Researcher: How can a small helical binder grip a surface where greasy and aromatic side chains are interspersed with charges, without burying a charge that has no partner? The target is a tetratricopeptide repeat-containing protein from Pseudobutyrivibrio.

Target sequence: MSTLIYCQNSLSATPYYLEEASLNVYSLEELSYFMLNNVYLLSTKLMNSELCNWIGRELKRPKLAQELLGLVQNNAPLHIFVGHILSANGYASAKEIKDTLAVIATFENKTEAERKKMRADRLMNKDKLVDAIYEYETLLADEVAKTMPKVTEGDVYHNLGCAFSRLFLFDEAMKCFDEAYKRNQKKQSLHCLLYAARCAKDKGAFDEYVAKYLVSKDEIDEVLKVVSLVTARENIIEFDTAINELVNDEGKRENAISSLSGVIRDWKEEYINLCKI

Starting binder: MREDRRSRLESQEELSDLLQRFASSGSLSDESLRRLRRLIREALRDGYSVRSIVMGAALDPEAFEIRP

In silico complex, binder last:
Amino acid sequence: MSTLIYCQNSLSATPYYLEEASLNVYSLEELSYFMLNNVYLLSTKLMNSELCNWIGRELKRPKLAQELLGLVQNNAPLHIFVGHILSANGYASAKEIKDTLAVIATFENKTEAERKKMRADRLMNKDKLVDAIYEYETLLADEVAKTMPKVTEGDVYHNLGCAFSRLFLFDEAMKCFDEAYKRNQKKQSLHCLLYAARCAKDKGAFDEYVAKYLVSKDEIDEVLKVVSLVTARENIIEFDTAINELVNDEGKRENAISSLSGVIRDWKEEYINLCKI
Amino acid sequence: MREDRRSRLESQEELSDLLQRFASSGSLSDESLRRLRRLIREALRDGYSVRSIVMGAALDPEAFEIRP
Repeated sequence: MSTLIYCQNSLSATPYYLEEASLNVYSLEELSYFMLNNVYLLSTKLMNSELCNWIGRELKRPKLAQELLGLVQNNAPLHIFVGHILSANGYASAKEIKDTLAVIATFENKTEAERKKMRADRLMNKDKLVDAIYEYETLLADEVAKTMPKVTEGDVYHNLGCAFSRLFLFDEAMKCFDEAYKRNQKKQSLHCLLYAARCAKDKGAFDEYVAKYLVSKDEIDEVLKVVSLVTARENIIEFDTAINELVNDEGKRENAISSLSGVIRDWKEEYINLCKI
Repeated sequence: MREDRRSRLESQEELSDLLQRFASSGSLSDESLRRLRRLIREALRDGYSVRSIVMGAALDPEAFEIRP
């Protein structure tokens, strides 16, 4: 803990381990700091007897611990439980508490599957693509996935396809977007499928999916505008041209790695020269 | 053989990050450019498509928006 936090309550020699943050907290103020700054990581997993007993014994707050344990035993809403903790010390202002509890109330009624999807979506928004992939795949394999509406399950597949696409893994992305479209029938998922197919190794994949879903000429043109309207810098266009010329040299070339290294070197030098201007 | 799936995916994540920064800013440090070259070479050795790397780097990342 590098942040200076004012503590009006006793510190504990024995910390409580917060699995959500992979760190120890030693006081009610540190716990409150975590809650205020990581609202979307909060779940009913915090509502357990171990935390309540730690507050009672180690922080020497037995009355608070008894109240919290009662909330746990009665399955109180998460925002009530968090509110008791935040109100039990002076770390947070009344406005901060009110705003935080309002946010918790917006998601506390979501199913376990929906909260797991929200968690994975936040990883995507933080550019934690590998972590997001594993969270989505774990969710889809979990029994809890059976409780999701079909459209929601499709949206999980869609977001997983987005993660793979951002890693240039377009074969995996196509599989995900196909599963997404089968379930949600959303135009966005069909278009992402076609974008990924355009980028994939198999040059025939685009035409195969167009045929599979009977995609209209107008919709094909719409998709191709996005793919063809790449306003890539001139060096990216030249890079694509050089690679296409290498690939279209009909002989199989074991020196493809060496040729790409040369193209990357030329692209680097071209970019550096452009930046001097 | 590669170590495991996570390690391969993390290499692709670093590759994607460096290419995205290069495309948007027009520059990388010499160290970052050497790393980018190494990551592309590894991706090609592992059988990834040159076409996919080029097309992926050229597409607007917002083409693949998630559904909240």

Modeller: All structures and outcomes here are model predictions, untested by experiment. The binder has 68 residues, with three helices and a tail; residues numbered above 100 are the target's. Each variant is compared with the template, the best design so far.

Researcher: What does R6Q+R41K+F64L+E65K do to binding?

Modeller: Predicted binding weakens, and the pose shifts. In the tail, F64 fills a pocket including F170, F177 and Y195, whereas leucine reaches only S165. In helix 1, R6Q gives up a salt bridge to D131. Either loss could contribute.

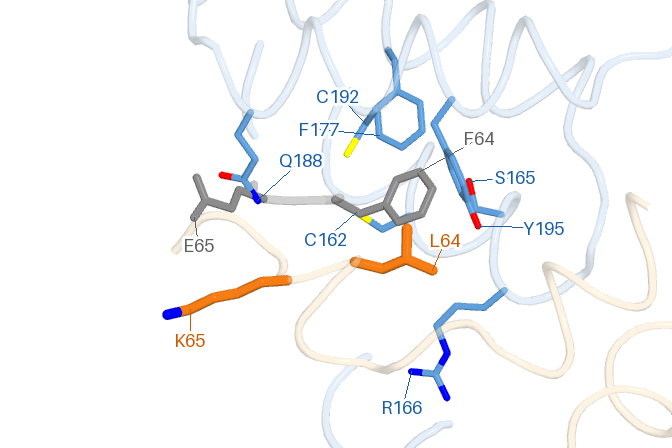
F64L+E65K near target F177, C192 and Y195, with old side chains gray, new ones orange and target residues blue. Here and below, any dashes link polar atoms that lie close in one sampled model; the discussion ignores those that don't recur across predictions.

Researcher: Does F22Y+I53H+F64Y+E65L bind less or more avidly than the template?

Modeller: Less avidly, the model predicts. The pose shifts, and Y64 keeps C192 and Y195 but leaves F170 and F177; its hydroxyl may suit that greasy pocket poorly. New contacts from Y22 in helix 1 and H53 in helix 3 apparently don't compensate.

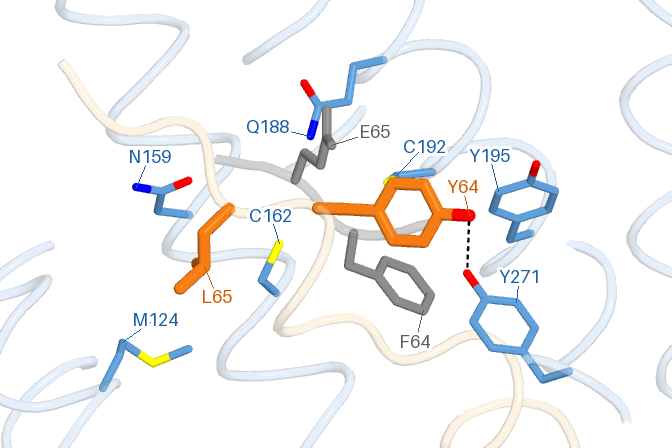
F64Y+E65L near target M124, C162, C192 and Y195.

Researcher: Does L9K+E13P+A23L+L59D reduce binding?

Modeller: Yes, predicted binding falls sharply, and no reliable pose emerges. In the template, L9 lies against V130 and Y134, and L59 in helix 3 against C199. Charges plausibly clash with these nonpolar patches, while proline could disrupt helix 1.

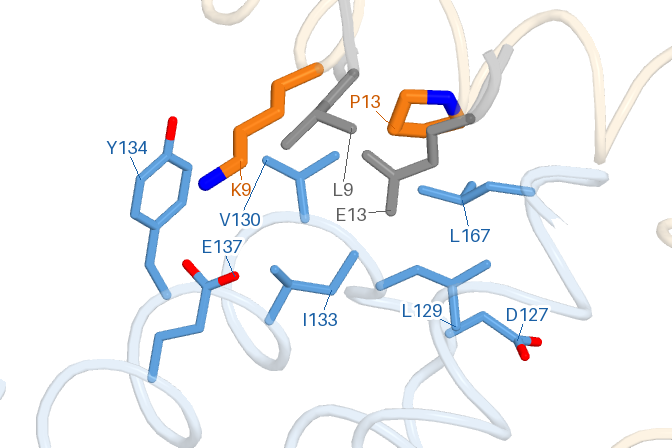
L9K+E13P overlaid on the template's pose, near target L129, V130 and Y134.

Researcher: What follows from L9K+A23M+V54S+E65V?

Modeller: Much weaker predicted binding. The binder shifts, K9 leaves V130 and Y134 for F164, and R6 loses its salt bridge. S54 gains a hydrogen bond to D240, but I suspect displacing helix 1 costs more.

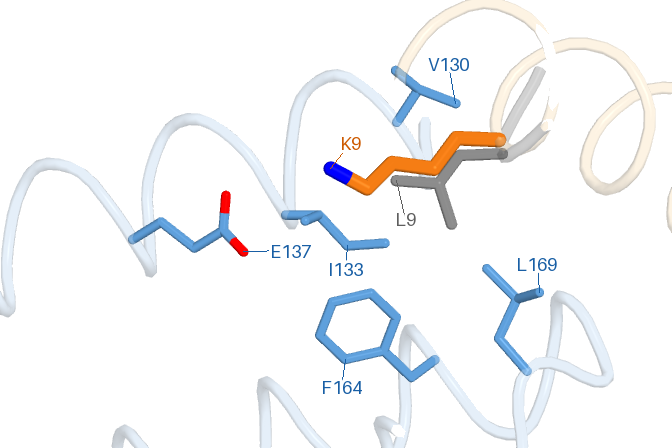
L9K near target V130, I133 and F164, with the old binder overlaid on the new pose.

Researcher: Is L36K+A63P+F64L+E65A a looser or tighter binder?

Modeller: Far looser, by prediction. The tail slips along the target: P63 takes over M124 and C162 from I66, and L64 moves from the pocket to D155 and H158. Losing the ring may unmoor the tail, though proline also constrains its backbone.

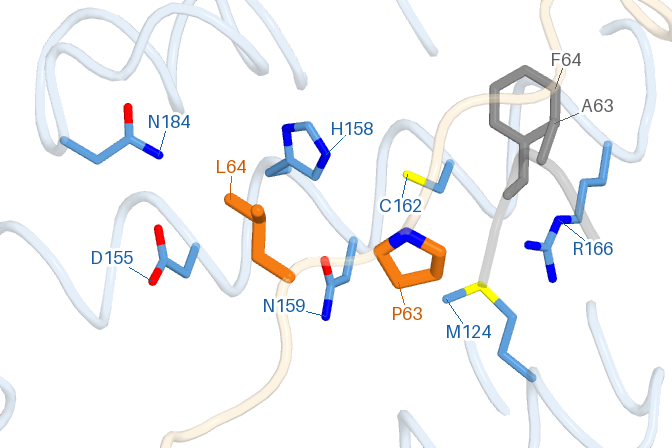
F64L+A63P near target M124, D155, H158 and C162, with the old binder overlaid on the new pose.

Researcher: Does E10I+L15V+A58G+L59E impair binding?

Modeller: Yes, severely in the prediction, which cannot place the binder with confidence. L59E brings a carboxylate to the nonpolar patch around C199, glycine removes A58's methyl from V230, and L15V shortens a side chain resting on F168. Any could be responsible.

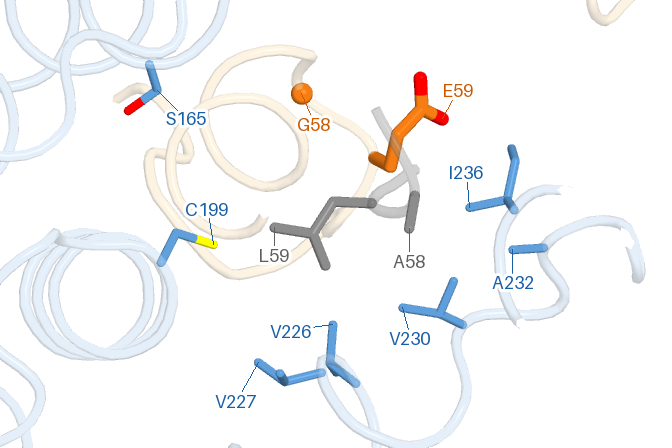
L59E+A58G overlaid on the template's pose, near target C199, V227 and V230.

Researcher: What is the consequence of E10D+L33Q+S52T+L59F?

Modeller: Binding is predicted to weaken. D10, shorter than glutamate, only grazes V130. Yet T52 keeps serine's contacts, Q33 in helix 2 reaches I257, and F59 adds V227 and Y271. The contacts don't readily explain the decline.

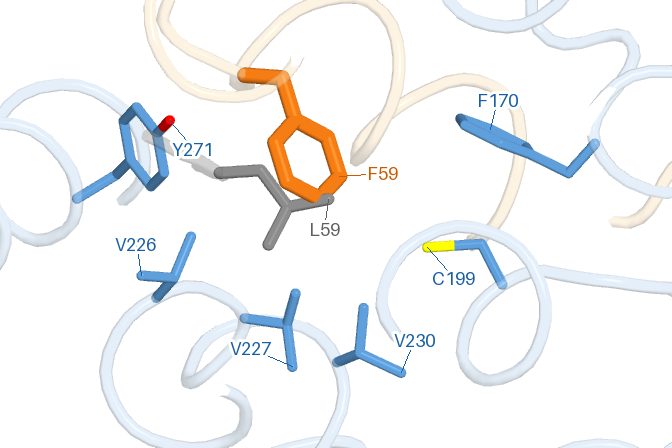
L59F near target C199, V227 and Y271.

Researcher: Does Y48I+R51Q+L59F+D60S bind less or more avidly?

Modeller: More avidly in the model, so it becomes the template. F59 now spreads across Y195, C199, V226, V227 and V230, a greasy surface suited to a broad ring. Just after helix 3, S60 meets K268, where aspartate had no stable partner. Q51 trades a hydrogen bond to R198's backbone for bonds to A200's backbone and K203, while I48, in the preceding loop, keeps L169. Since L59F also appears in a weaker variant, it cannot take sole credit.

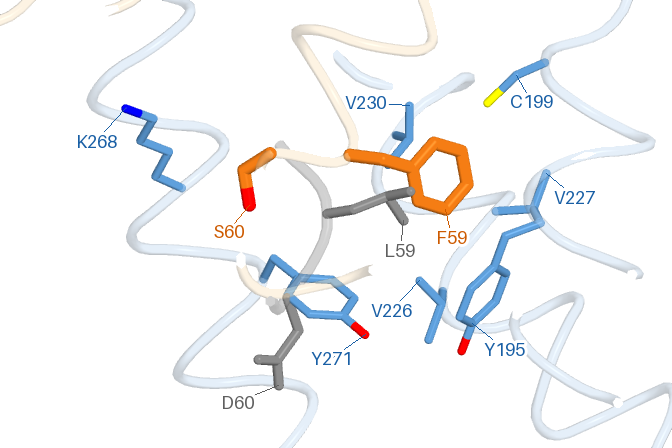
L59F+D60S near target Y195, V226, V230 and K268.

Researcher: Does S52E+F59L+I66P+R67I reduce binding?

Modeller: No, predicted binding roughly holds, and the template stays. L59 covers less surface, P66 retains only N159, and the terminal I67 loses the D155 salt bridge while keeping backbone hydrogen bonds to K117 and N159. E52 pairs with K201, perhaps offsetting these losses, although it also sits near the acidic D171.

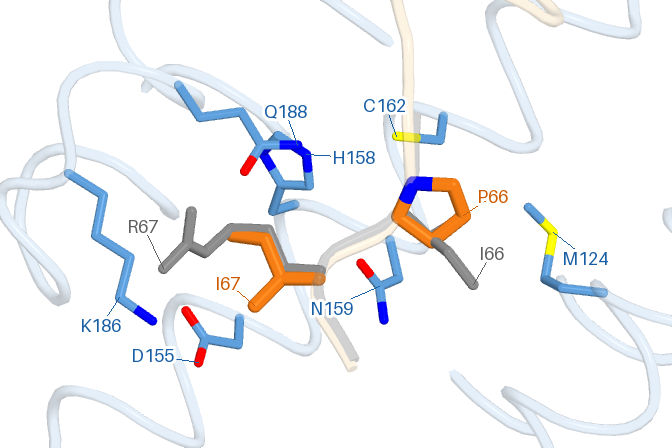
R67I+I66P near target M124, D155, H158 and N159.

Researcher: How does E10F+R41I+A57Y+R67Y affect binding?

Modeller: The prediction barely changes. F10 still rests on V130, I41 in helix 2 moves from V247 to L246, and Y57 reaches I236 and F239. Y67 preserves arginine's backbone hydrogen bonds, again suggesting that its charge is dispensable.

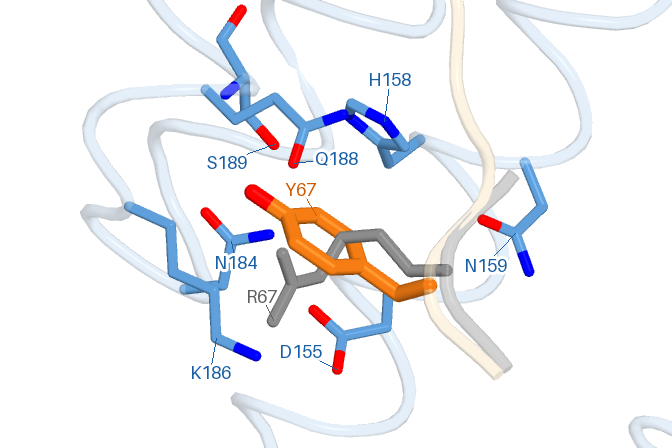
R67Y near target D155, H158, K186 and S189.

Researcher: Does R5W+R6V+E13I+A58V bind less or more tightly?

Modeller: Far less tightly, the model suggests, and in an altered pose. Helix 1 loses the R5 and R6 salt bridges to E137 and D131, plus E13's hydrogen bonds to the L129 and V130 backbone. W5 and I13 make nonpolar contacts, but these probably cannot position the helix as the polar pairings do.

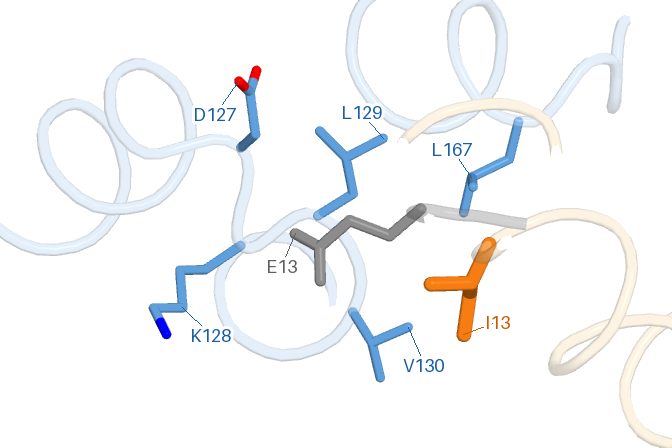
E13I near target L129, V130 and L167.

Researcher: Does V50T+S52Q+A58V+I66P weaken binding?

Modeller: No, it is predicted to stay about level. In helix 3, T50 leaves I243 and hydrogen-bonds to D240, Q52 preserves serine's contacts, and V58 keeps W267. P66 merely brushes the surface that isoleucine covers, so close packing there seems optional. A58V alone is also unlikely to explain the previous variant's drop.

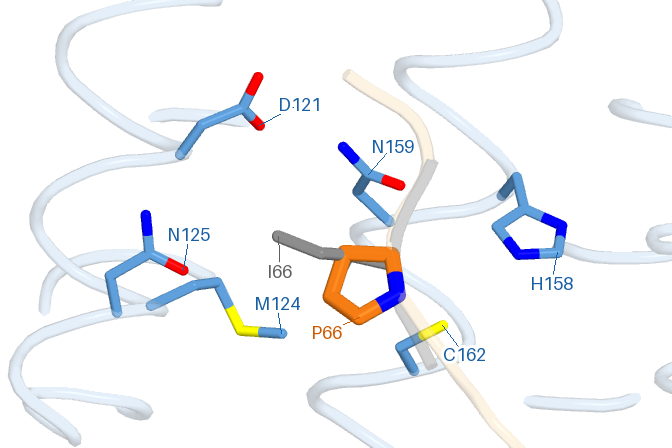
I66P near target M124, N159 and C162.

Researcher: What does F22L+L33Q+S52Q+V54A do to binding?

Modeller: Predicted binding strengthens, and these mutations join the template. L22, in helix 1, extends from S261 to I257 and L260. Q33 leaves L246 and hydrogen-bonds to R253. Q52 adds packing against C199, and A54 nestles among I236, F239 and W267, perhaps letting helix 3 sit closer. L33Q and S52Q also occur in variants that don't improve, so the gain belongs to the combination.

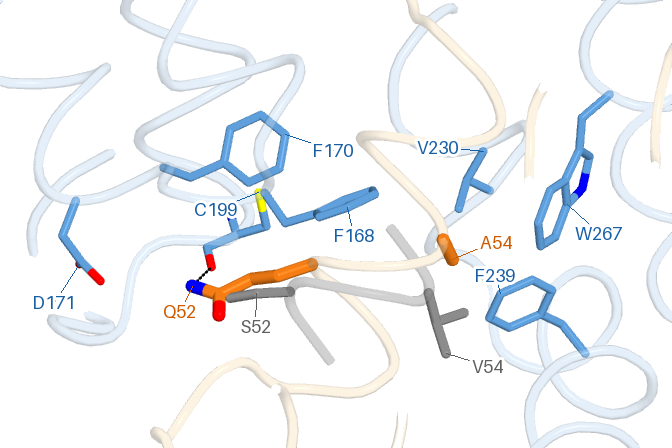
S52Q+V54A near target F170, C199, F239 and W267.

Researcher: Is L9K+L19E+Q51E+I66V less or more avid than this template?

Modeller: Predicted to be much less avid, with no dependable pose. Charges replace L9 against V130 and Y134, L19 against F168, and Q51, now against C199, T231 and I236. Stripping water from those charges is a likelier cost than trimming I66, which tolerates proline.

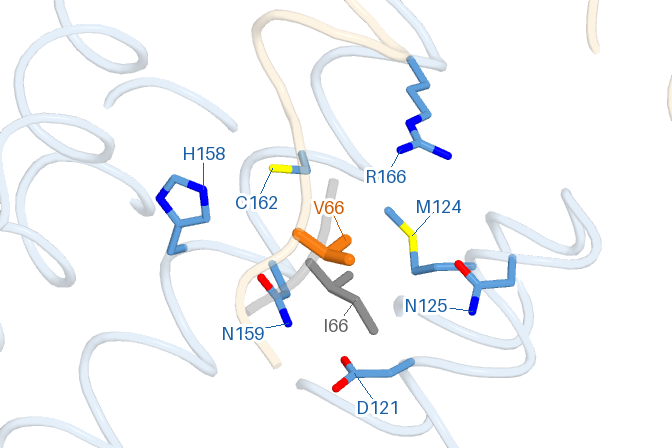
I66V near target D121, M124 and N159.

Researcher: Does E13D+A23Q+Q33E+I53L reduce binding?

Modeller: No, computed binding is about the same. D13 touches L167 but lacks glutamate's hydrogen bonds to the target backbone, so those appear expendable here. E33 forms a salt bridge with R253 as D30 loses its own, Q23 preserves alanine's contacts, and L53 adds F168.

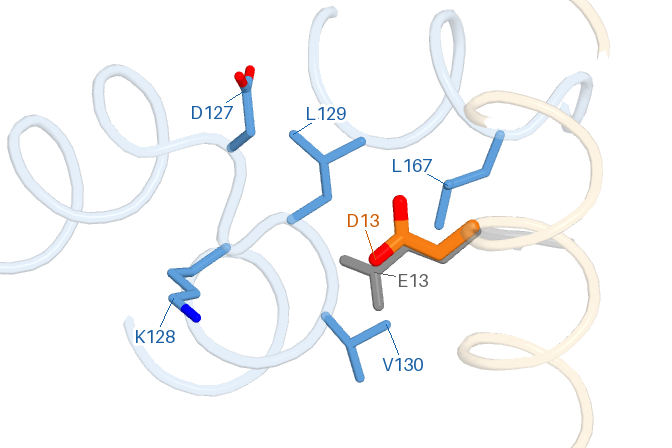
E13D near target L129, V130 and L167.

Researcher: What effect has R5A+R37Y+I53V+F64V?

Modeller: Predicted binding weakens. V64 touches only C162, probably leaving the aromatic pocket underfilled. A5 also loses the salt bridge to E137, and Y37 in helix 2 the one to E250, so the cost cannot be apportioned.

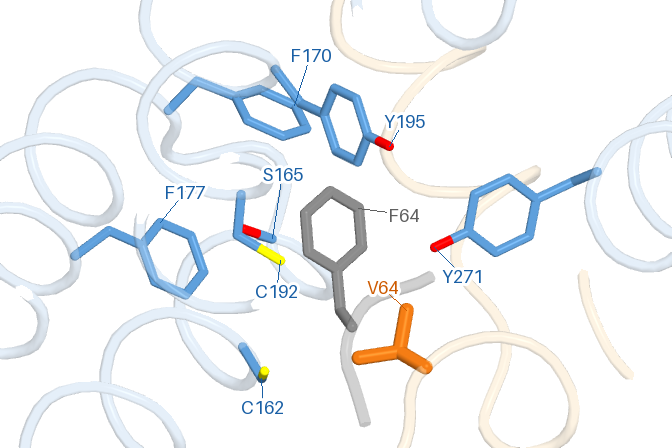
F64V near target C162, F170, F177 and Y195.

Researcher: Does L9M+L22S+L36F+I48V bind less or more avidly?

Modeller: About equally, the model predicts. M9 keeps V130 and Y134 and adds I133, L167 and L169; unlike lysine, it is flexible without being charged. That may balance the packing lost by S22 and V48. In helix 2, F36 moves from L246 to I257.

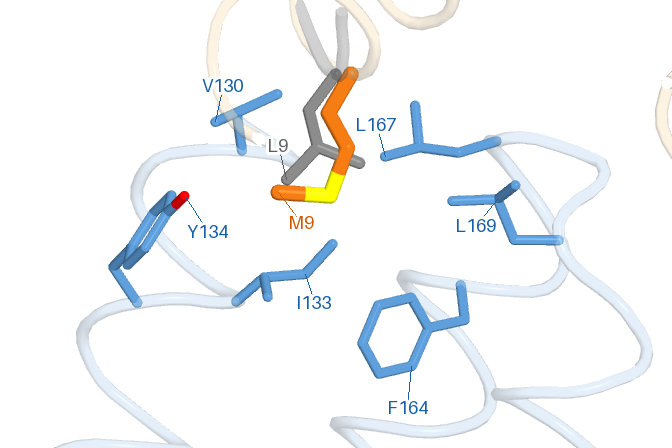
L9M near target V130, I133, Y134 and L167.

Researcher: Which design is best overall?

Modeller: The one carrying Y48I+R51Q+L59F+D60S and F22L+L33Q+S52Q+V54A. Its predicted binding is far better than the starting binder's, and its interface is modelled with confidence.

Final binder: MREDRRSRLESQEELSDLLQRLASSGSLSDESQRRLRRLIREALRDGISVQQIAMGAAFSPEAFEIRP

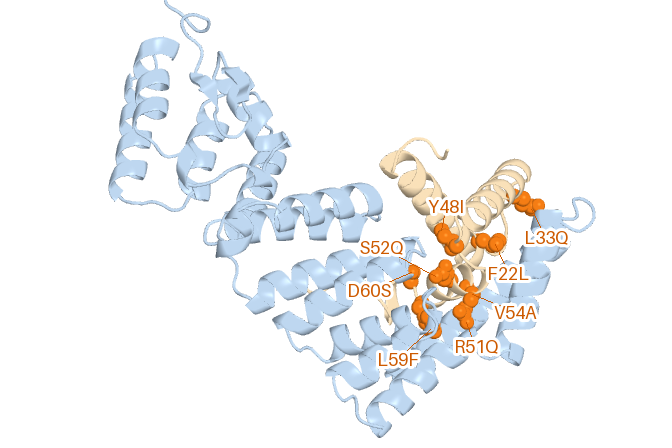
The final complex, with the target pale blue, the binder pale orange and side chains that differ from the start as orange spheres.

Researcher: What does this target want from a binder?

Modeller: Mutations come in groups, so these are inferences. The predictions favor phenylalanine at 64 in the pocket of F170, F177 and Y195; every variant replacing it fares worse. They favor leucine or methionine at 9 against V130 and Y134, with R5 and R6 nearby to pair with E137 and D131, and leucines at 15 and 19 on F168.

In helix 3, they favor phenylalanine or leucine at 59 near V230, within a combination that includes a small residue at 54 and glutamines at 51 and 52. L22 against I257 and L260, and a polar residue at 33 facing R253, extend the interface. Positions 66 and 67 are more forgiving, with 67 seemingly holding through its backbone.

The predictions argue against lysine at 9, acids at 59 and, less certainly, acids at 19 and 51 or proline within helix 1. They favor keeping charges beside complementary partners and covering the greasy patches with nonpolar side chains that fit.